The starting design was an antibody Fv set against a zinc-ribbon domain protein. All structures here were predicted, and every verdict on binding was computed from them rather than measured.

Target: MFCFKCGAQLPDESMFCPKCGTKVQGDPVPASQTYTLTLDRASQVYVANPPIKVVIDGSIRLSVDNGKTEQVELAPGSHKIELAASFRSAKVDVDLQRDTLIRIGFSRLTGKLTTEVV

Starting design: VH: EVQLQQSGAELVRPGALVKLSCKASGFSISGRYMHWVKQRPEQGLEWIGWILSGMGARIYDPRFRGKASITADTSSNTAYLQLSSLTSEDAAVYYCATSEPDLPWNLEYWGQGTTLTVSA VL: DIQMTQSPSSLFASLGGKVTITCKASQDIENEVAWFQHKPGKGPRLLIHYASTLQPGIPSRFSGSGSGRDYSFSISNLEPEDIATYYCLQYVGLPTFGGGTKLEIK

Modelled complex:
């Protein structure tokens, strides 16, 4: 494919032009509009509690420690959220249309990563 | 080739607002993380936050929420750090830095720093 | 916040010698630690990431090691240009720097 702004040739799955930075696939993201995604992890004191590593849309990376809350500002619309800790993983799809909270943690019954969009 | 050029030293009054700039050359800021870092001589380095403007995303360290606002202007290839309600605790050298999407915490290239002085 | 306790806060060394700086994390950081060199009037310089991986162009006399909570950074065959302040940075969570180590040559 080609960047419609600067004409550079790109791989067909490119989201952004590496030369000029223009978004070449998907809807334009408004520069000033965001909502806050809050990742809220309640403290669990009698279980191994590694940081939960989070990847949003394949590129945005953060982690949430035991008993901590982390916040990220994101553009409105669909976001794919991947969570991992040791051998455990989870995926959440969120349509971000307002400030949104997700509760994350580990099931004390199964040890699996849990997510709950509030 | 990759360079980050920061705006010059600032002298401001308490309670004022300041906007520091970081102009990139050799790459587009839309495709990279742009970070801001604060340095006070006896406090060392404190990471403030980043913007990934091509994805419309920002993160701040909680200590800087309400104090710092990170923005970007892709047409001028410039990132900005705005600091509000300035106090003597905000007097510091501020650095911008950049990293690639695959390695967001590899702060490979840094600006030269901007000294902010807050005078009574 | 994950705290990084960097030691020592300052040290003196001789040209051609070796120095070692340590950082201890408040929890396991899974080798997600970087080391920076900072000279007055310039931005920091990334030397090492992922505990032990040298950045391109960094001389092999710089090295890093460690695991879990305990990490070390060493400079061998000290040269005058190594006079600087050195910082560790953890990035398993939101990043936090160690307090820094000022290296001086006697």
């Amino acid at each position: 494919m080609f960047c419609f702004k600067c004409g550079a040739q790109l791989p067909d799955e490119s989201m952004f032009c590496p030369k000029c930075g223009t978004k070449v696939q998907g809807d334009p993201v408004p520069a000033s509009q965001t909502y806050t995604l809050t990742l809220d992890r309640a403290s669990q004191v009698y279980v191994a509690n590694p940081p939960i590593k989070v990847v949003i849309d394949g590129s945005i990376r953060l982690s949430v420690d035991n008993g901590k809350t982390e916040q990220v500002e994101l553009a409105p619309g669909s976001h794919k959220i991947e969570l991992a800790a040791s051998f455990r993983s989870a995926k959440v799809d969120v349509d971000l249309q307002r400030d949104t909270l997700i509760r994350i943690g580990f099931s004390r019954l199964t040890g699996k990563l849990t997510t709950e969009v509030v | 080739e990759v360079q980050l050029q920061q705006s010059g030293a600032e002298l401001v009054r308490p309670g004022a607002l300041v906007k520091l700039s970081c102009k990139a050359s050799g790459f587009s800021i839309s495709g990279r993380y742009m970070h801001w870092v604060k340095q006070r001589p006896e406090q060392g380095l404190e990471w403030i936050g980043w913007i990934l403007s091509g994805m419309g995303a920002r993160i701040y360290d909680p200590r800087f929420r309400g104090k710092a606002s990170i923005t970007a202007d892709t047409s001028s290839n410039t990132a900005y750090l705005q600091l509000s309600s300035l106090t003597s605790e905000d007097a510091a050298v501020y650095y911008c830095a950049t990293s690639e999407p695959d390695l967001p915490w590899n702060l490979e290239y840094w600006g030269q720093g901007t000294t902010l002085t807050v005078s009574a | 916040d994950i705290q990084m306790t960097q030691s020592p806060s300052s040290l003196f060394a001789s040209l051609g010698g070796k120095v070692t700086i340590t950082c201890k994390a408040s929890q396991d950081i899974e080798n997600e630690v970087a080391w920076f060199q900072h000279k007055p009037g310039k931005g920091p310089r990334l030397l090492i990431h992922y505990a032990s991986t040298l950045q391109p162009g960094i001389p092999s006399r710089f090295s890093g090691s460690g695991s879990g909570r305990d990490y070390s950074f060493s400079i061998s065959n000290l040269e005058p240009e190594d006079i600087a302040t050195y910082y560790c940075l953890q990035y398993v969570g939101l990043p936090t720097f160690g307090g820094g180590t000022k290296l001086e040559i006697k």

Binder residues are marked HC (heavy chain) or LC (light chain), and unmarked residues are the target's. Numbering runs sequentially along each chain rather than following an antibody scheme.

The Fv lay across the target strands spanning Ser59 to Ser63 and Glu70 to Leu74. In CDR-H2, HC Trp50, Met55 and Ala57 gathered around Ile60, while HC Gly56 and Arg58 made backbone hydrogen bonds with Ala75 and Glu73. HC Pro104 rested on Arg61. LC Val92 and Gly93 hydrogen-bonded to Ser63, and LC Glu32 formed a salt bridge with Lys53.

## HC S28G

HC Ser28, in CDR-H1, had no stable target contact. The S28G mutant was predicted to bind about as well and was not kept. The glycine made a backbone hydrogen bond with Cys20, and HC Pro101 gained one to Arg61, without evident benefit.

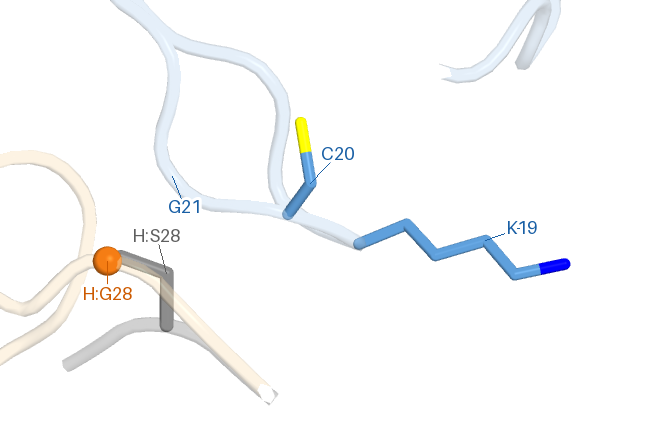
HC S28G near Lys19, Cys20 and Gly21, with the old side chain gray, the new one orange and target residues blue. Throughout, dashed lines are the polar contacts of just the one model drawn; the text goes by what most predictions agree on, which may be fewer bonds.

## HC Y33F

HC Tyr33, also in CDR-H1, hydrogen-bonded to the Ser59 backbone. The Y33F mutant showed better predicted binding and became the working design. The phenylalanine only grazed Ser59, and LC Val92 lost its hold on Pro51 and Ser63, so the contacts did not explain the gain.

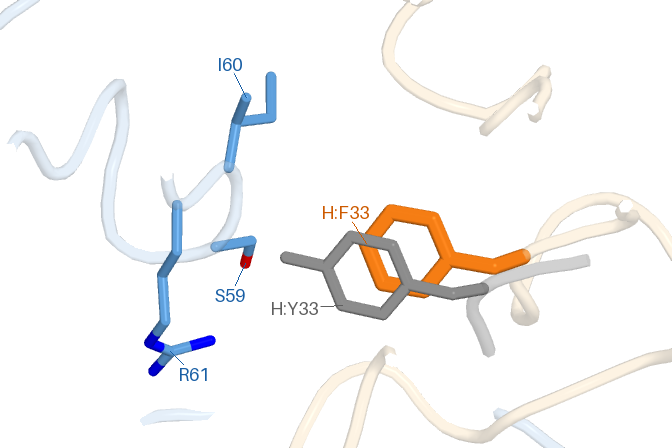
HC Y33F beside Ser59, Ile60 and Arg61.

## HC G54S+G56D+I59V

In CDR-H2, HC Gly54 brushed Phe16 and Val29, HC Gly56 bonded to the Ala75 backbone, and HC Ile59 lay against Leu62 and Val72. Per the model, these changes probably left affinity unaltered, and the working design stood. The pose shifted, the serine found no partner and the aspartate lost the backbone bond. The valine retained both hydrophobic contacts, and HC Met55 settled against Ile60, perhaps offsetting the loss.

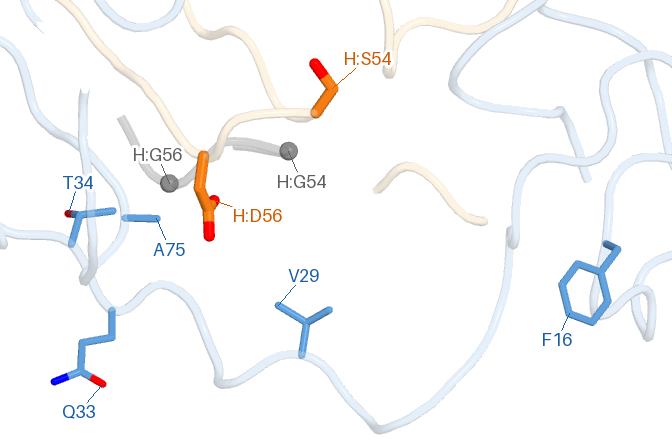
HC G54S+G56D with Phe16, Val29, Gln33, Thr34 and Ala75.

## HC W50Y

HC Trp50, in CDR-H2, packed against Ile60. The W50Y mutant was predicted to bind far worse and was dropped. In a shifted pose, the tyrosine hydrogen-bonded to the Arg61 backbone and HC Arg65 paired with Glu70, but HC Gly56 let go of Ala75. The broad indole probably covered Ile60 in a way that new polar contacts could not replace.

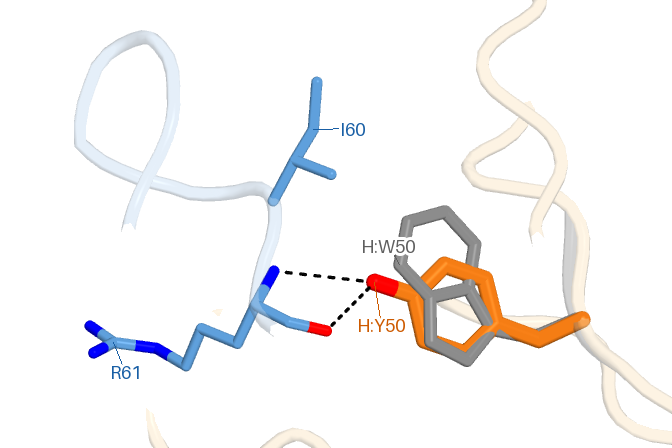
HC W50Y by Ile60 and Arg61, with the old binder laid onto the new pose.

## HC F27L

HC Phe27, in CDR-H1, made no lasting target contact. The F27L mutant showed poorer predicted binding and was set aside. The leucine found no partner either. HC Leu52 gained contact with Ile60 while HC Gly56 lost its Ala75 bond, suggesting an indirect effect on the loops.

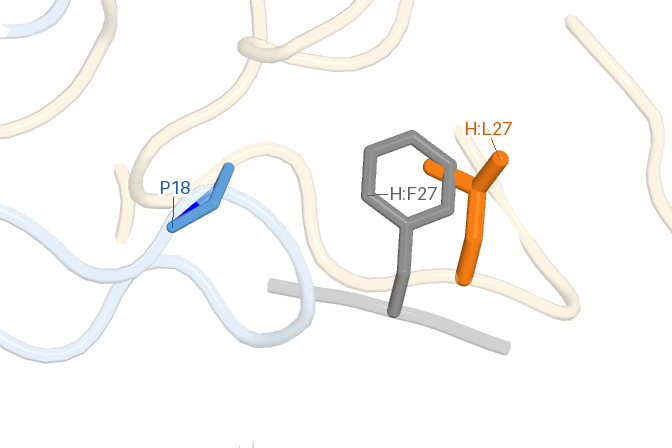
HC F27L near Pro18.

## HC S53A+R58F

In CDR-H2, HC Ser53 had no regular partner, whereas HC Arg58 held Glu73 through a backbone hydrogen bond, packing and a salt bridge. Per the model, the pair probably lowered affinity sharply, and it was discarded. The complex could not be placed reliably, leaving no contacts to interpret and neither change individually to blame.

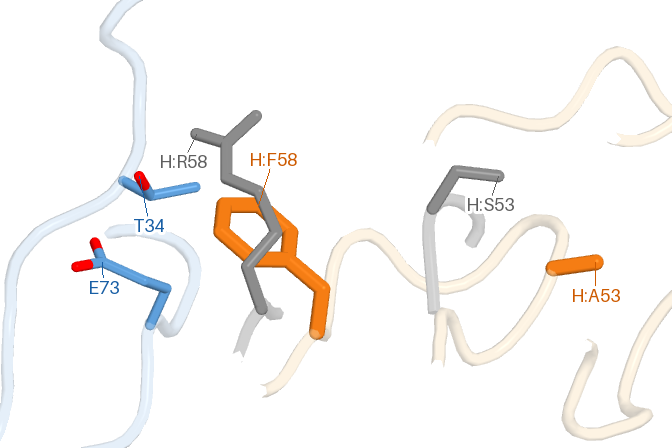
HC S53A+R58F with Thr34 and Glu73.

## HC G56R+P104Q

HC Gly56 bonded to the Ala75 backbone, and HC Pro104, in CDR-H3, lightly touched Arg61. This mutant was predicted to bind far better and became the working design. The arginine lay against Ala31 and Ala75 and hydrogen-bonded to the backbone of Pro30 and Ala31. The glutamine rested on Arg61 and bonded to its backbone, while HC Ala57 eased off Ile60. Both long polar side chains plausibly helped by reaching exposed backbone, though their shares were not separated.

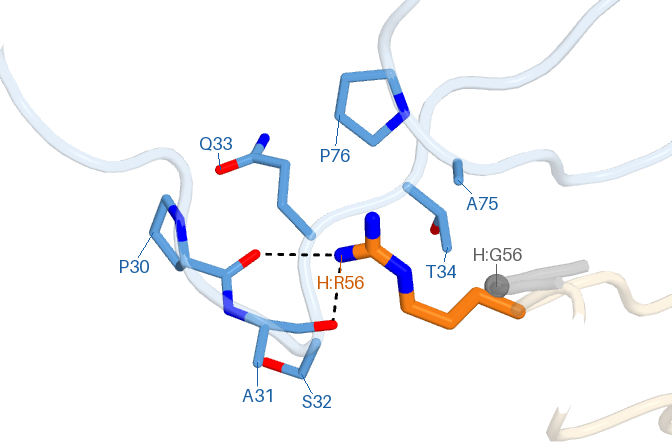
HC G56R beside Pro30 to Thr34, Ala75 and Pro76.

## HC R58Q + LC E30W

HC Arg58 formed a salt bridge with Glu73, and LC Glu30, in CDR-L1, formed one with Lys53. The mutant showed much poorer predicted binding and was not kept. The glutamine preserved the backbone bond and packing at Glu73 and added a hydrogen bond, but the tryptophan merely skimmed Pro51. Both charge pairs were gone, though the cost could equally have come from the particular replacements.

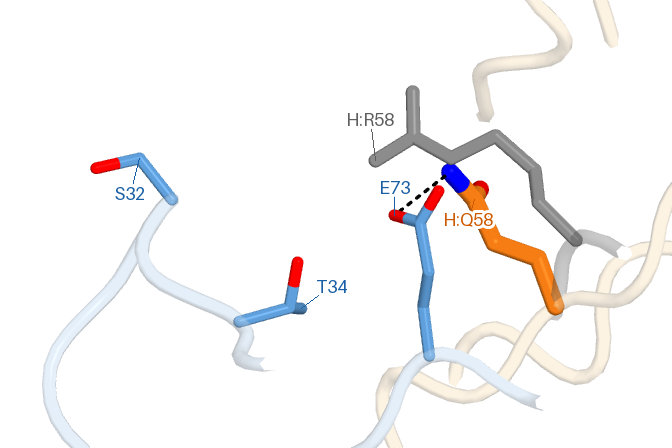
HC R58Q with Ser32, Thr34 and Glu73.

## HC R58I + LC E30D+V92S

HC Arg58 and LC Glu30 were paired with Glu73 and Lys53, while LC Val92, in CDR-L3, brushed Lys53 and Ser63. Per the model, these changes probably did not alter affinity, so the working design stayed. The isoleucine kept the backbone bond and packing at Glu73, the aspartate had no stable contact, and the serine remained peripheral. HC Ala57 returned to Ile60. Both salt bridges had again vanished, so neither appeared indispensable.

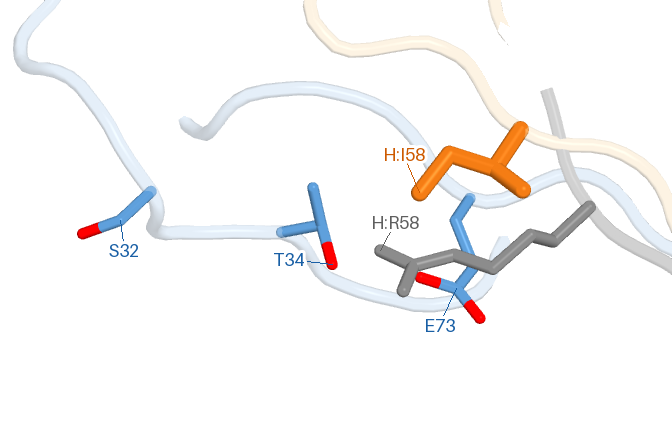
HC R58I with Ser32, Thr34 and Glu73.

## HC R56S+A57Y

HC Arg56 engaged Pro30, Ala31 and Ala75, and HC Ala57 sat just within reach of Ile60, Glu73 and Leu74. The mutant was predicted to bind far worse and was dropped. No dependable pose emerged. Lost arginine reach or crowding by the tyrosine could each have been responsible.

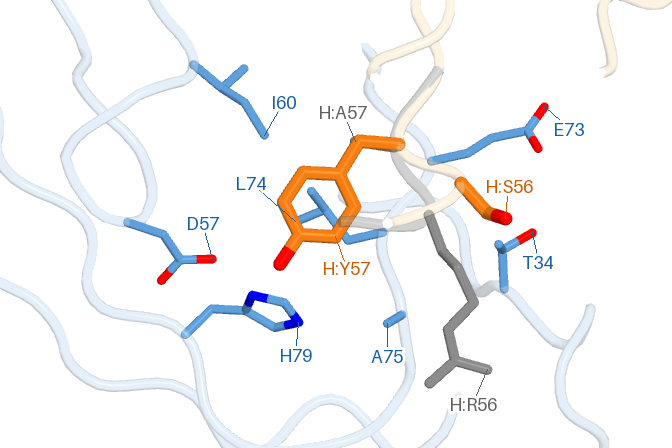
HC R56S+A57Y laid onto the earlier design's pose, near Thr34, Ile60, Glu73, Leu74 and Ala75.

## HC R56G+R58Y + LC E30I

HC Arg56 held the Pro30 and Ala31 backbone, HC Arg58 held Glu73, and LC Glu30 paired with Lys53. The mutant showed much poorer predicted binding and was set aside. The glycine recovered its Ala75 bond, and the tyrosine engaged Thr34 and Glu73. The isoleucine only grazed Lys53, and framework residue HC Arg65 left Gln71. Losing HC Arg56 was a plausible cause, but it was not isolated.

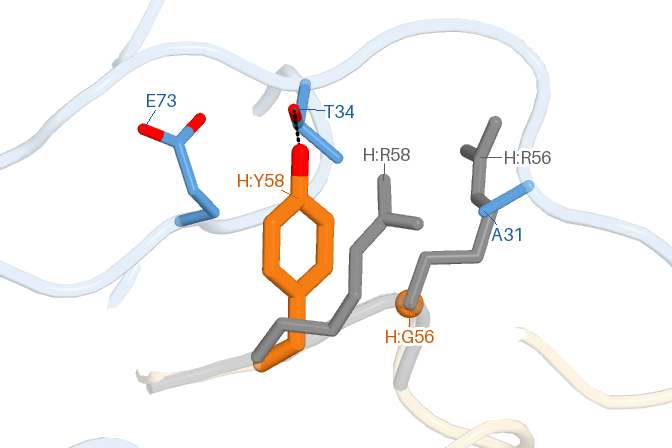
HC R56G+R58Y by Ala31, Thr34 and Glu73, with the old binder laid onto the new pose.

## HC D102E

HC Asp102, in CDR-H3, had no persistent target contact. Per the model, D102E probably left affinity unchanged, and it was not adopted. The glutamate had no contact either, so the extra methylene apparently brought nothing within reach.

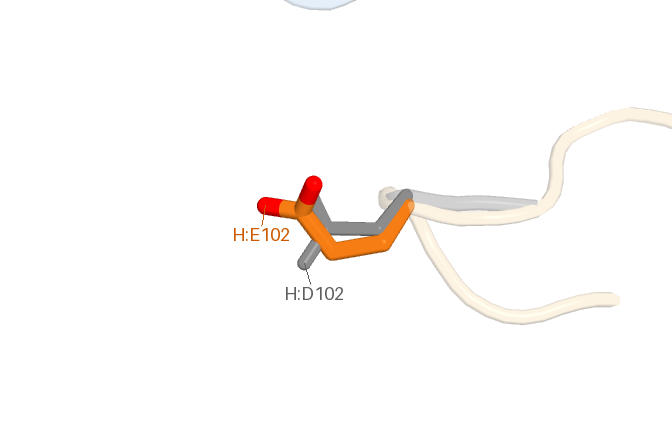
HC D102E, with the old binder laid onto the new pose and no target residue close enough to draw.

## HC A57V

HC Ala57 lightly touched Ile60, Glu73 and Leu74. The A57V mutant was predicted to bind far worse and was discarded. The valine packed against Ile60 and Leu74, so added hydrophobic contact came with a poorer result. The site probably had little room for anything larger than alanine, consistent with the earlier tyrosine mutant.

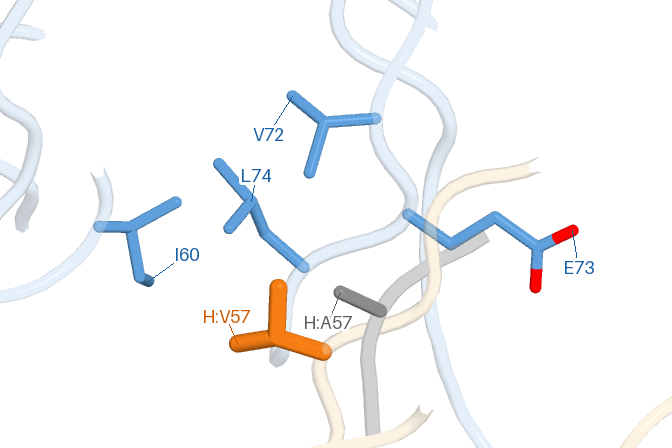
HC A57V among Ile60, Val72, Glu73 and Leu74.

## HC F33W+A57V

HC Phe33 grazed Ser59, and HC Ala57 bordered Ile60, Glu73 and Leu74. The mutant showed much poorer predicted binding and was not kept. Both new side chains pressed on Ile60 and the pose moved, parting HC Trp50 from Ile60, HC Met55 from Asp57 and HC Ile59 from Leu62. Crowding seemed likely, but A57V alone had already been very costly, so the tryptophan could not be judged.

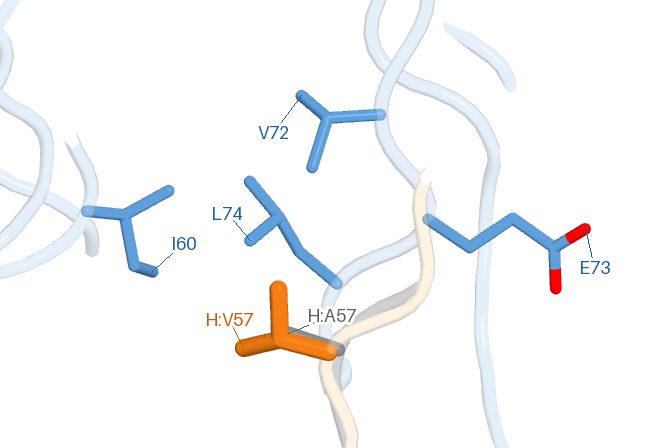
HC A57V by Ile60, Val72, Glu73 and Leu74, with the old binder laid onto the new pose.

## HC M55S+P101I + LC G93L

HC Met55 lay against Asp57, HC Pro101 in CDR-H3 brushed Ser59 and Arg61, and LC Gly93 in CDR-L3 had no stable contact. Per the model, these changes probably boosted affinity, and the mutant became the working design. In a shifted pose, the serine met Phe4, the isoleucine covered Phe2, Phe4, Gly7 and Ser59, and the leucine covered Pro51, Ser63 and Asp65. HC Leu52 reached Ile60, while HC Arg56 lost its Pro30 bond. Burying more nonpolar surface likely helped, though no single change could be credited.

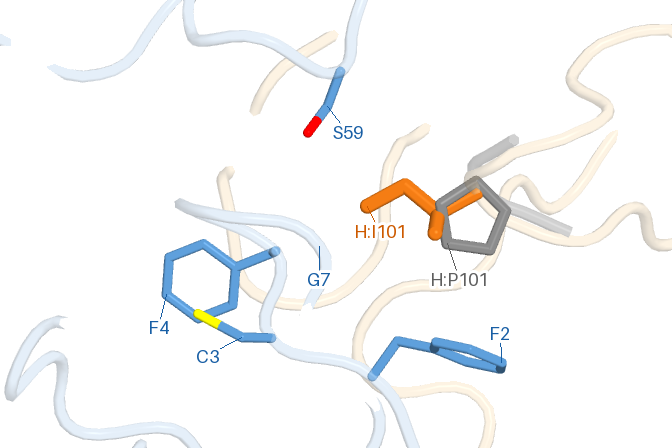
HC P101I with Phe2, Cys3, Phe4, Gly7 and Ser59, the old binder laid onto the new pose.

## HC G54S + LC L94Y

HC Gly54 skimmed Phe4, and LC Leu94, in CDR-L3, skimmed Glu70. The mutant was predicted to bind far worse and was dropped. The serine had no partner, while the tyrosine packed against Glu70 and hydrogen-bonded to it. HC Ala57 regained Ile60, and LC Glu30 lost Lys53. G54S had appeared in a neutral mutant before, which cast some suspicion on the tyrosine, but the pose had since moved and the cause remained unclear.

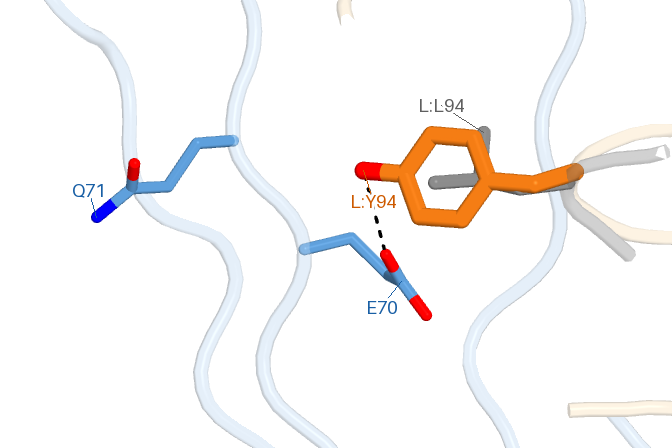
LC L94Y beside Glu70 and Gln71.

## What the target favored

The best design carried HC Y33F+M55S+G56R+P101I+P104Q and LC G93L. It was predicted to bind far better than the start, with a confidently modelled interface.

Final design: VH: EVQLQQSGAELVRPGALVKLSCKASGFSISGRFMHWVKQRPEQGLEWIGWILSGSRARIYDPRFRGKASITADTSSNTAYLQLSSLTSEDAAVYYCATSEIDLQWNLEYWGQGTTLTVSA VL: DIQMTQSPSSLFASLGGKVTITCKASQDIENEVAWFQHKPGKGPRLLIHYASTLQPGIPSRFSGSGSGRDYSFSISNLEPEDIATYYCLQYVLLPTFGGGTKLEIK

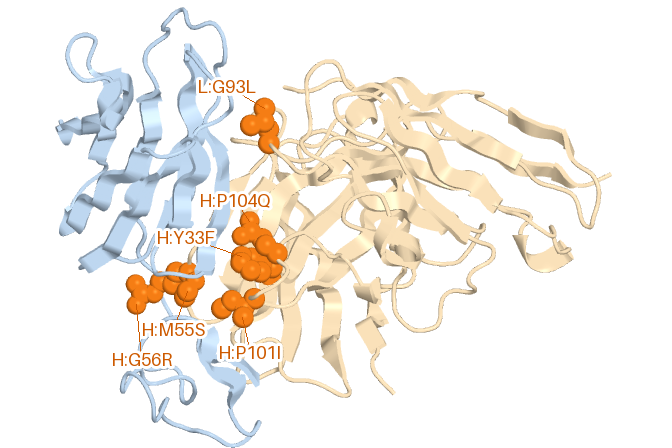
The final complex, with the target pale blue, the binder pale orange and side chains that differ from the start as orange spheres.

The predictions favored a hydrophobic core, with HC Trp50 and Leu52 on Ile60, and HC Ile59 on Leu62 and Val72. Aliphatic side chains extended it, HC Ile101 toward Phe2 and Phe4, and LC Leu93 toward Pro51. They also favored long polar side chains that reached target backbone: HC Gln104 at Arg61, and HC Arg56, which finally bonded to Gln33. These four extensions were each introduced alongside other changes.

HC Arg58 held the Glu73 backbone, and LC Glu30 and Glu32 flanked Lys53. The salt bridges from HC Arg58 and LC Glu30 appeared replaceable, but only one tested combination lost them without predicted harm.

The model preferred phenylalanine to tyrosine at HC 33. It argued against enlarging HC Ala57, trading HC Trp50 for tyrosine, or replacing HC Phe27 with leucine, even where such changes created new contacts.